The starting design was an 86-residue helical minibinder against the UBX domain of human NSFL1 cofactor p47. Its structures and all effects on binding were computed, and none was measured.

Target: ESEPTTNIQIRLADGGRLVQKFNHSHRISDIRLFIVDARPAMAATSFILMTTFPNKELADESQTLKEANLLNAVIVQR

Starting design: SKEDVALLDVIALLLEMFSEVEEKGIEDPEKLDKVVERYAKKILKTTSSARIVEEALLNTKRRQGKLNAAQAFLYNKMLSFFKKQQ

Predicted complex (target, then binder):
């Protein structure tokens, strides 16, 4: 029996776009890990994750995607 | 699923619409209506389903919270566009 999933679009700092399926129980930090896996050079770079509309930083990366209201979200790396 | 992919694509387009209007400070109803029409045409390339568009609009509203006048115009007009398509 599988856990509920959602699709997240990630807009990378280099202009690239990734679409990846995550569990509702995954955390925002898991999105950060996914970005670093896709772009290993970013491991040494300080960047933040944001939404648009509202335009805000996702500061508490320990939240689950469900808790943060990020189901079917577009997340921007800056 | 195909519906899940369409939902995310519509959400992304709606976010582009809301962001464009906010960045450009568009408040004129005639200009807002033209923006709605332009993005509705883009969304139609993905889906004509009023249900998916309404779910996408609700997704953006839930995250944004209170909509200002221009944003409420965009929301209601987009929803109306697709409900007339049914």
């Amino acid at each position: 029996e599988s856990e509920p999933t959602t699709n997240i679009q990630i807009r990378l700092a280099d202009g690239g776009r990734l679409v990846q399926k995550f569990n509702h129980s995954h955390r925002i930090s898991d999105i950060r890990l996914f970005i670093v896996d896709a772009r290993p050079a970013m491991a040494a770079t300080s960047f933040i994750l944001m939404t648009t509309f509202p335009n805000k930083e996702l500061a508490d990366e320990s939240q689950t995607l469900k808790e943060a209201n990020l189901l079917n979200a577009v997340i921007v790396q800056r | 699923s195909k519906e899940d992919v369409a939902l995310l694509d519509v959400i992304a387009l709606l976010l582009e619409m809301f962001s464009e209007v906010e960045e450009k400070g568009i408040e004129d109803p005639e200009k807002l209506d033209k923006v709605v029409e332009r993005y509705a045409k883009k969304i139609l390339k993905t889906t004509s389903s009023a249900r998916i568009v309404e779910e996408a609009l609700l997704n953006t509203k839930r995250r944004q919270g209170k909509l200002n006048a221009a944003q409420a115009f965009l929301y209601n007009k987009m929803l109306s566009f697709f409900k007339k398509q049914q």

Binder helix 1 lay across the target's strands, with Leu8 against target Asn7, Gln9, Val19 and Asn72, and Glu16 in a salt bridge with target Arg11. Binder Leu15, Phe18, Thr60, Gln64, Leu67 and Gln71 surrounded the target's loop residue Phe53. From helix 3, Asn59 and Arg63 hydrogen-bonded to the backbone of another target loop, around Leu71. Each candidate was built on the template, the best design up to that point.

## Candidate 1

Given p.Leu8His, p.Leu15Ile and p.Phe18Leu, the candidate was expected to fall far short of the template in binding. The original residues had covered the target's strands and Phe53, and the variant could not be placed reliably. Poorer hydrophobic packing was a plausible cause, though no single substitution could be blamed.

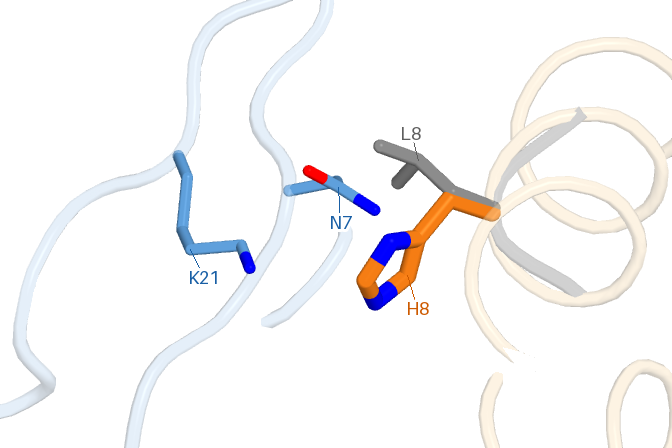
The p.Leu8His site near target Asn7 and Lys21 (blue), with the old binder overlaid on the new pose, the old side chain gray and the new one orange. Throughout, dashed lines are the polar contacts of just the one model drawn; a bond that most other predictions lack is treated as absent in the text.

## Candidate 2

Were the binder to take on p.Phe18Ile, the predicted result would be a large loss of binding. Phe18 had rested against target Phe53, and with isoleucine no dependable pose emerged. The shorter, branched side chain probably could not replace the contact between aromatic rings.

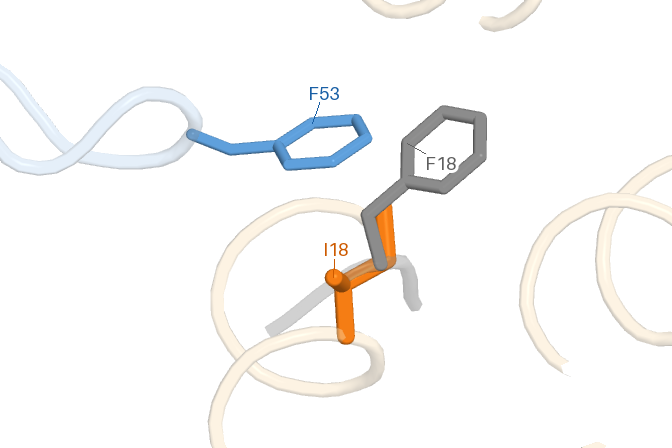
The p.Phe18Ile site beside target Phe53.

## Candidate 3

When p.Gln64Arg was modeled, the complex was about as stable as before. Arginine kept the contact with target Phe53 but not with Pro54, suggesting that the latter was dispensable at this position. The starting design remained the template.

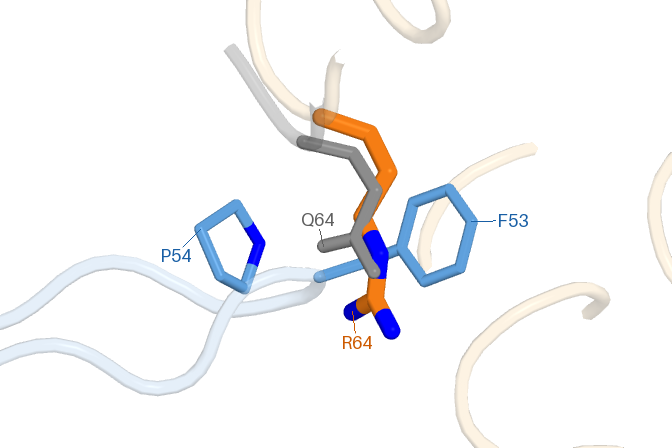
The p.Gln64Arg site with target Phe53 and Pro54.

## Candidate 4

Given p.Leu15Gln, p.Arg63Lys and p.Gln64Ala, the candidate was expected to surpass the template in binding, and it became the new template. Gln15 and Ala64 still touched target Phe53. Lys63 kept the hydrogen bond to the target's Leu71 backbone, gave up the one to Asn69, and lay along target Asn69, Leu70 and Ala73.

Binder Asp4 and Asp9 gained hydrogen bonds to target Asn7 and Gln9, respectively, while binder Ile11 took over from position 15 against target Val74. Smaller side chains on helix 3 may have let the binder settle better, but the substitutions were not separated.

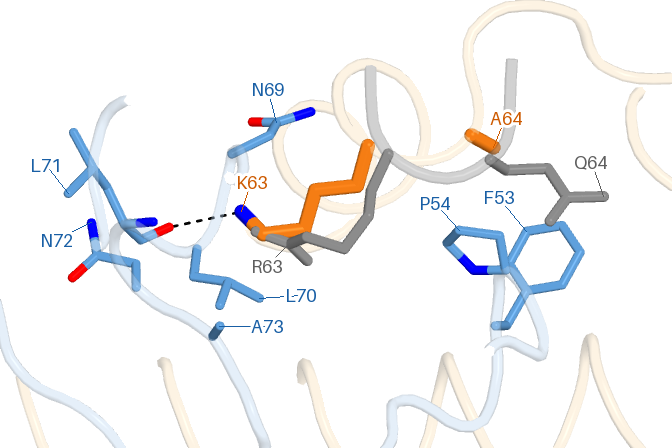
The p.Arg63Lys and p.Gln64Ala sites with target Phe53, Pro54 and Asn69 through Ala73.

## Candidate 5

With p.Asp9Glu and p.Gln71Glu, the predicted result was little change in binding. The longer Glu9 traded a hydrogen bond to target Gln9 for a salt bridge with target Arg17, and binder Glu71 stayed against target Phe53. Helix 1 contacts with target Asn7 and Val74 were lost, perhaps offsetting the new charge pair. Neither substitution was kept.

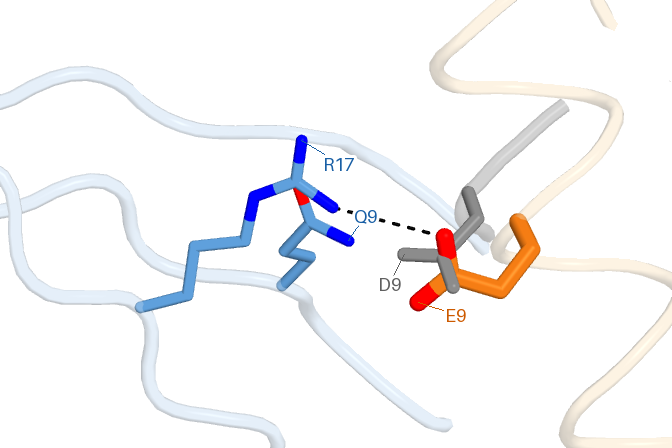
The p.Asp9Glu site with target Gln9 and Arg17.

## Candidate 6

When p.Lys63Tyr and p.Gln71Tyr were modeled, the complex was strongly destabilized, and its arrangement became uncertain. Lys63 had bonded to the target's backbone, and Gln71 had bordered target Phe53. A rigid, bulky ring may have fitted poorly at either site.

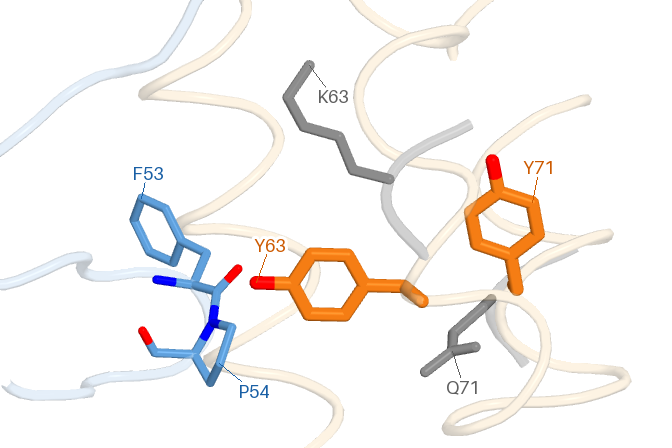
The p.Lys63Tyr and p.Gln71Tyr sites near target Phe53 and Pro54, with the old binder overlaid on the new pose.

## Candidate 7

Given p.Asp4Glu, the candidate was expected to roughly equal the template, which was retained. Either acid could hydrogen-bond to target Asn7, so length seemed to matter little here. Elsewhere, binder Gln15 gained a hydrogen bond to target Thr52 as binder Asn59 lost its bond to the target's backbone.

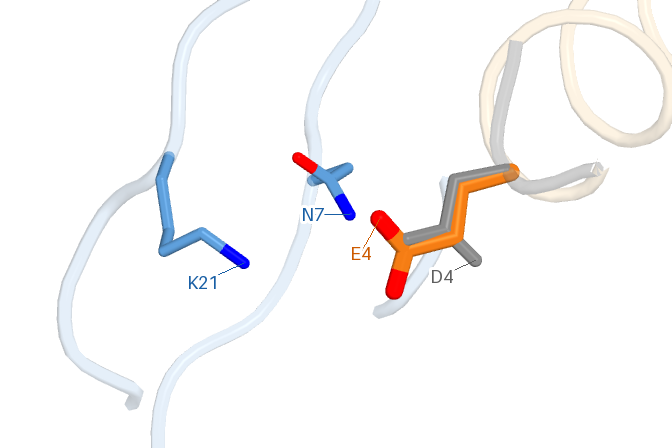
The p.Asp4Glu site with target Asn7 and Lys21.

## Candidate 8

Were the binder to take on p.Glu16Asp, the predicted result would be a slight improvement in binding, and the substitution was carried forward. Both acids formed the salt bridge with target Arg11, so the contacts did not explain the gain. The shorter aspartate may have sacrificed less flexibility on pairing.

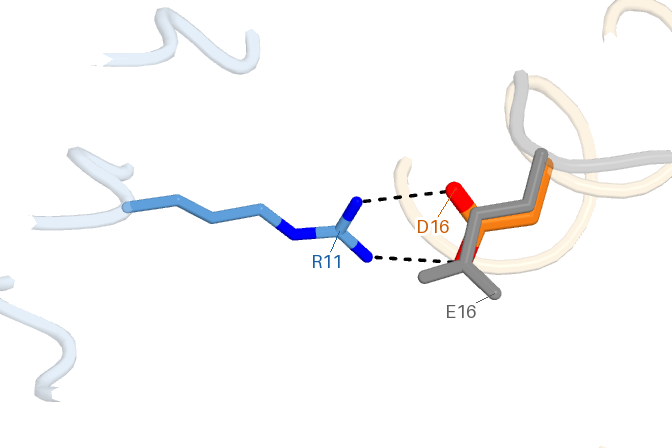
The p.Glu16Asp site beside target Arg11.

## Candidate 9

When p.Leu8Tyr, p.Asp16Asn and p.Asn59Tyr were modeled, the complex was greatly destabilized, leaving no trustworthy pose. The substitutions removed the charge that had paired with target Arg11 and put large rings where Leu8 had met target Asn7 and Asn72 and where Asn59 had bonded to target Leu71. Any of these could have contributed.

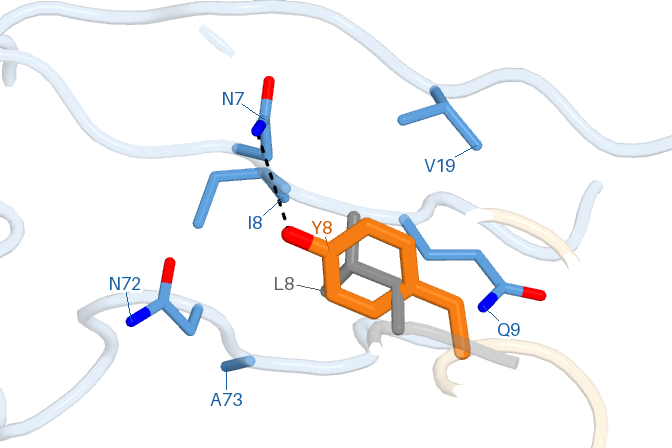
The p.Leu8Tyr site with target Asn7, Ile8, Gln9, Val19, Asn72 and Ala73.

## Candidate 10

Given p.Val21Ala, the candidate was expected to bind about as well as the template and was not adopted. Neither side chain at this helix 1 position touched the target consistently. Shifts elsewhere, including binder Leu67 meeting target Phe53, had no evident net effect.

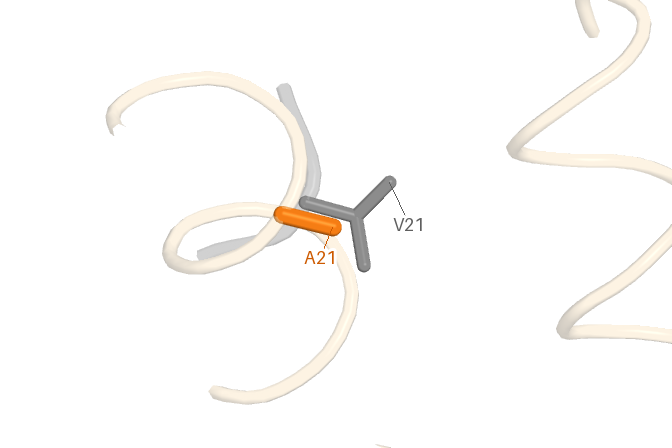
The p.Val21Ala site, with no target residue near enough to draw.

## Candidate 11

With p.Thr60Val and p.Arg62Gln, the predicted result was an improvement in binding, and both entered the template. Valine, shaped like threonine but lacking its hydroxyl, offered target Phe53 a wholly nonpolar surface. Gln62 hydrogen-bonded to target Asn69, which the arginine had only grazed. Either helix 3 change could have driven the gain.

Around them, binder Gln15 bonded to the backbone of target Phe53, binder Leu67 closed against that same residue, and binder Asn59 moved its backbone bond from target Leu71 to Asn72.

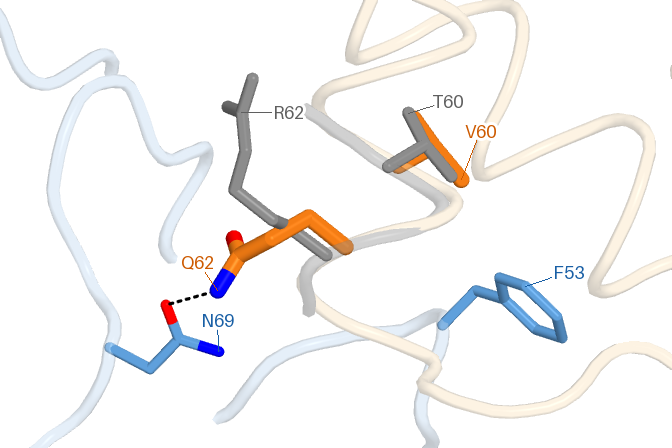
The p.Thr60Val and p.Arg62Gln sites with target Phe53 and Asn69.

## Candidate 12

When p.Gln71Glu was modeled alone, the complex was essentially unaffected, and the template stood. Both side chains reached from helix 4 to target Phe53, suggesting that their shared shape mattered more than charge.

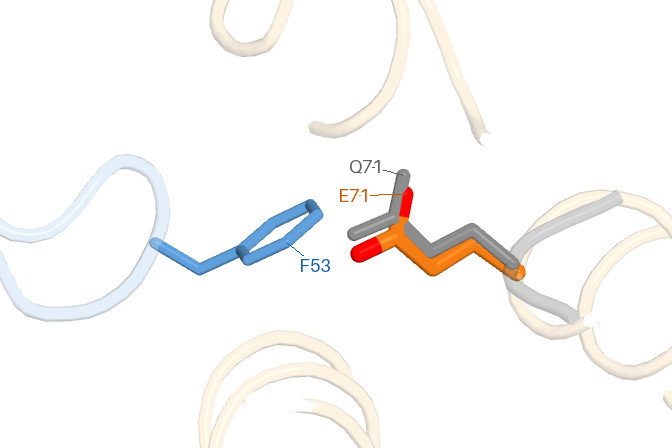
The p.Gln71Glu site beside target Phe53.

## Candidate 13

Given p.Leu8Met and p.Ala64Leu, the candidate was expected to bind far more weakly than the template. Met8 reached further, adding target Ile8 and Val19 and a backbone hydrogen bond with target Gln9, while Leu64 still met target Phe53. However, the hydrogen bonds from binder Asp4 and Gln15 disappeared, and binder Ile11 left target Val74. Either replacement may have shifted the binder's seating; broader contact at one site did not mean a better interface.

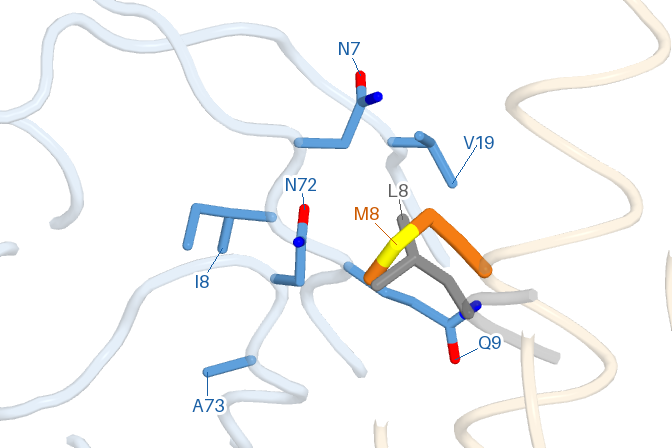
The p.Leu8Met site with target Asn7, Ile8, Gln9, Val19, Asn72 and Ala73.

## Candidate 14

Were the binder to take on p.Val10Ala and p.Ala50Gly, predicted binding would hardly change. These positions, in helices 1 and 3, had no lasting contact with the target before or after. Neither substitution was kept.

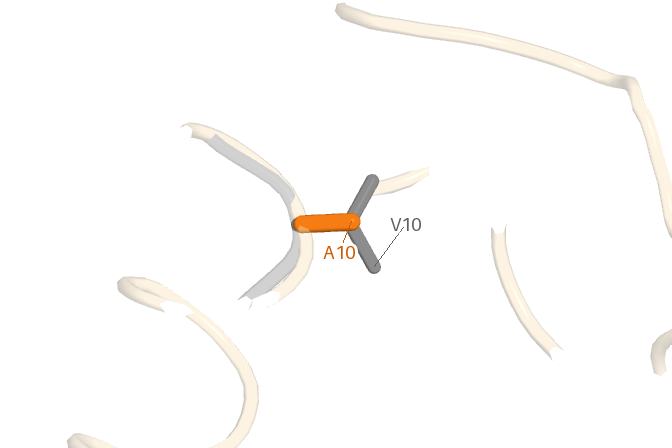
The p.Val10Ala site, with no target residue near enough to draw.

## Candidate 15

When p.Val5Ile and p.Glu37Arg were modeled, stability stayed about level, and the template was retained. Val5 had brushed target Arg17 and Val19, and Ile5 brushed only the former. The charge reversal on helix 2 had no steady target partner, which probably explained its tolerance.

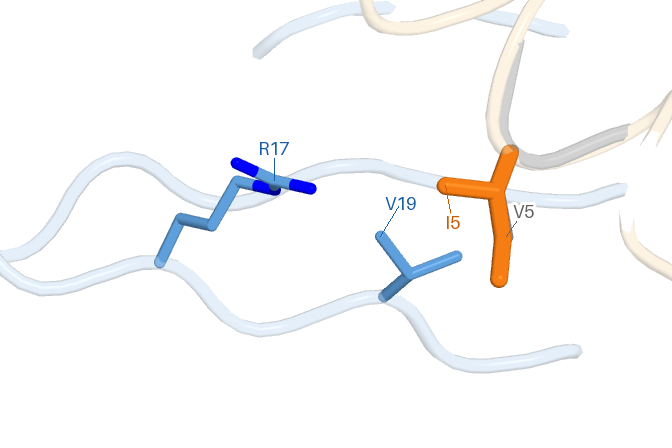
The p.Val5Ile site with target Arg17 and Val19.

## Candidate 16

Given p.Thr46Val and p.Gln71Glu, the candidate was expected to roughly match the template and did not replace it. Position 46 on helix 2 made no persistent target contact, and Glu71 again preserved the packing against target Phe53.

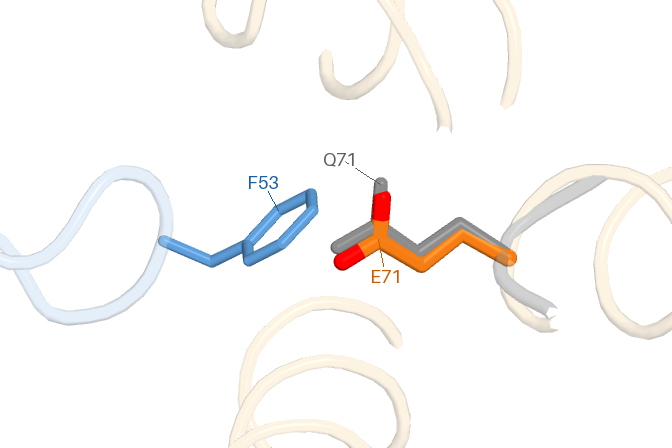
The p.Gln71Glu site with target Phe53.

## Candidate 17

With p.Lys63Phe and p.Leu67Ala, the predicted result was a large loss of binding. Phe63 spread onto target Thr51, Phe53 and Pro54 but could not donate lysine's hydrogen bond to the target's Leu71 backbone. Ala67, in a binder loop, no longer reached target Phe53, and binder Gln15 and Gln62 lost their hydrogen bonds. Both substitutions were plausible causes.

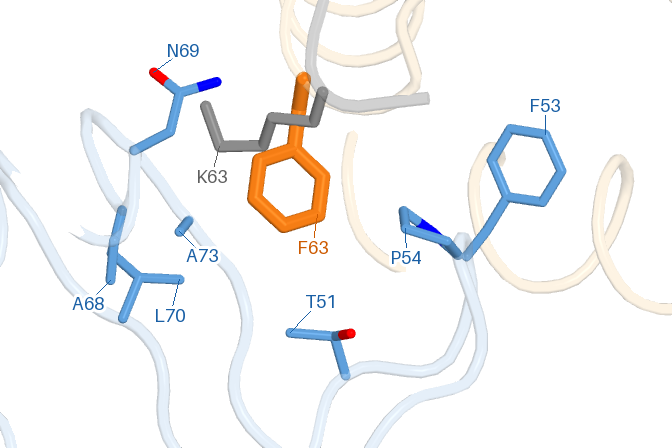
The p.Lys63Phe site with target Thr51, Phe53, Pro54, Ala68, Asn69, Leu70 and Ala73.

## The resulting design

The best design was candidate 11, predicted to bind far better than the start. It carried p.Leu15Gln, p.Glu16Asp, p.Thr60Val, p.Arg62Gln, p.Arg63Lys and p.Gln64Ala.

Final design: SKEDVALLDVIALLQDMFSEVEEKGIEDPEKLDKVVERYAKKILKTTSSARIVEEALLNVKQKAGKLNAAQAFLYNKMLSFFKKQQ

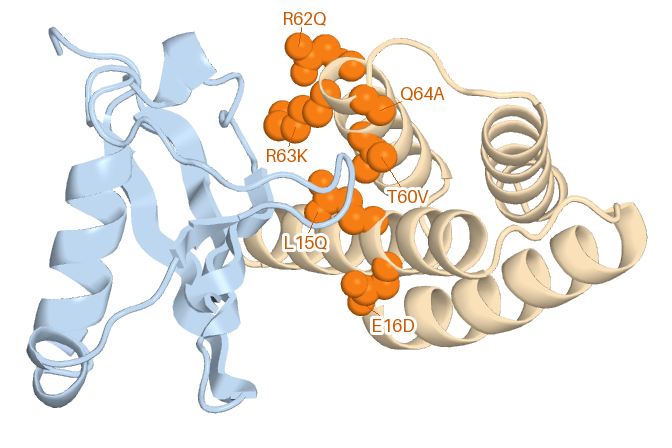
The final complex, with the target pale blue, the binder pale orange and side chains that differ from the start as orange spheres.

The predictions favored a close enclosure of target Phe53, built from an aromatic binder Phe18, nonpolar Val60 and Leu67, small Ala64, Gln15 reaching the target's backbone, and glutamine or glutamate at 71. Along the strands, they favored binder Leu8, with Ile11 and Ala12 over target Val74. Acids at binder positions 4, 9 and 16 faced target Asn7, Gln9 or Arg17, and Arg11, with aspartate slightly preferred at 16. The target loop from Asn69 to Asn72 was best served by the hydrogen-bonding side chains of binder Asn59, Gln62 and Lys63.

The clearest predicted liability was replacing binder Phe18 with isoleucine. Designs with rings at 59, 63 or 71, replacements for Leu8, leucine at 64, alanine at 67 or an uncharged residue at 16 also fared badly, although those substitutions were only seen in combinations. Changes away from the interface offered no predicted gain.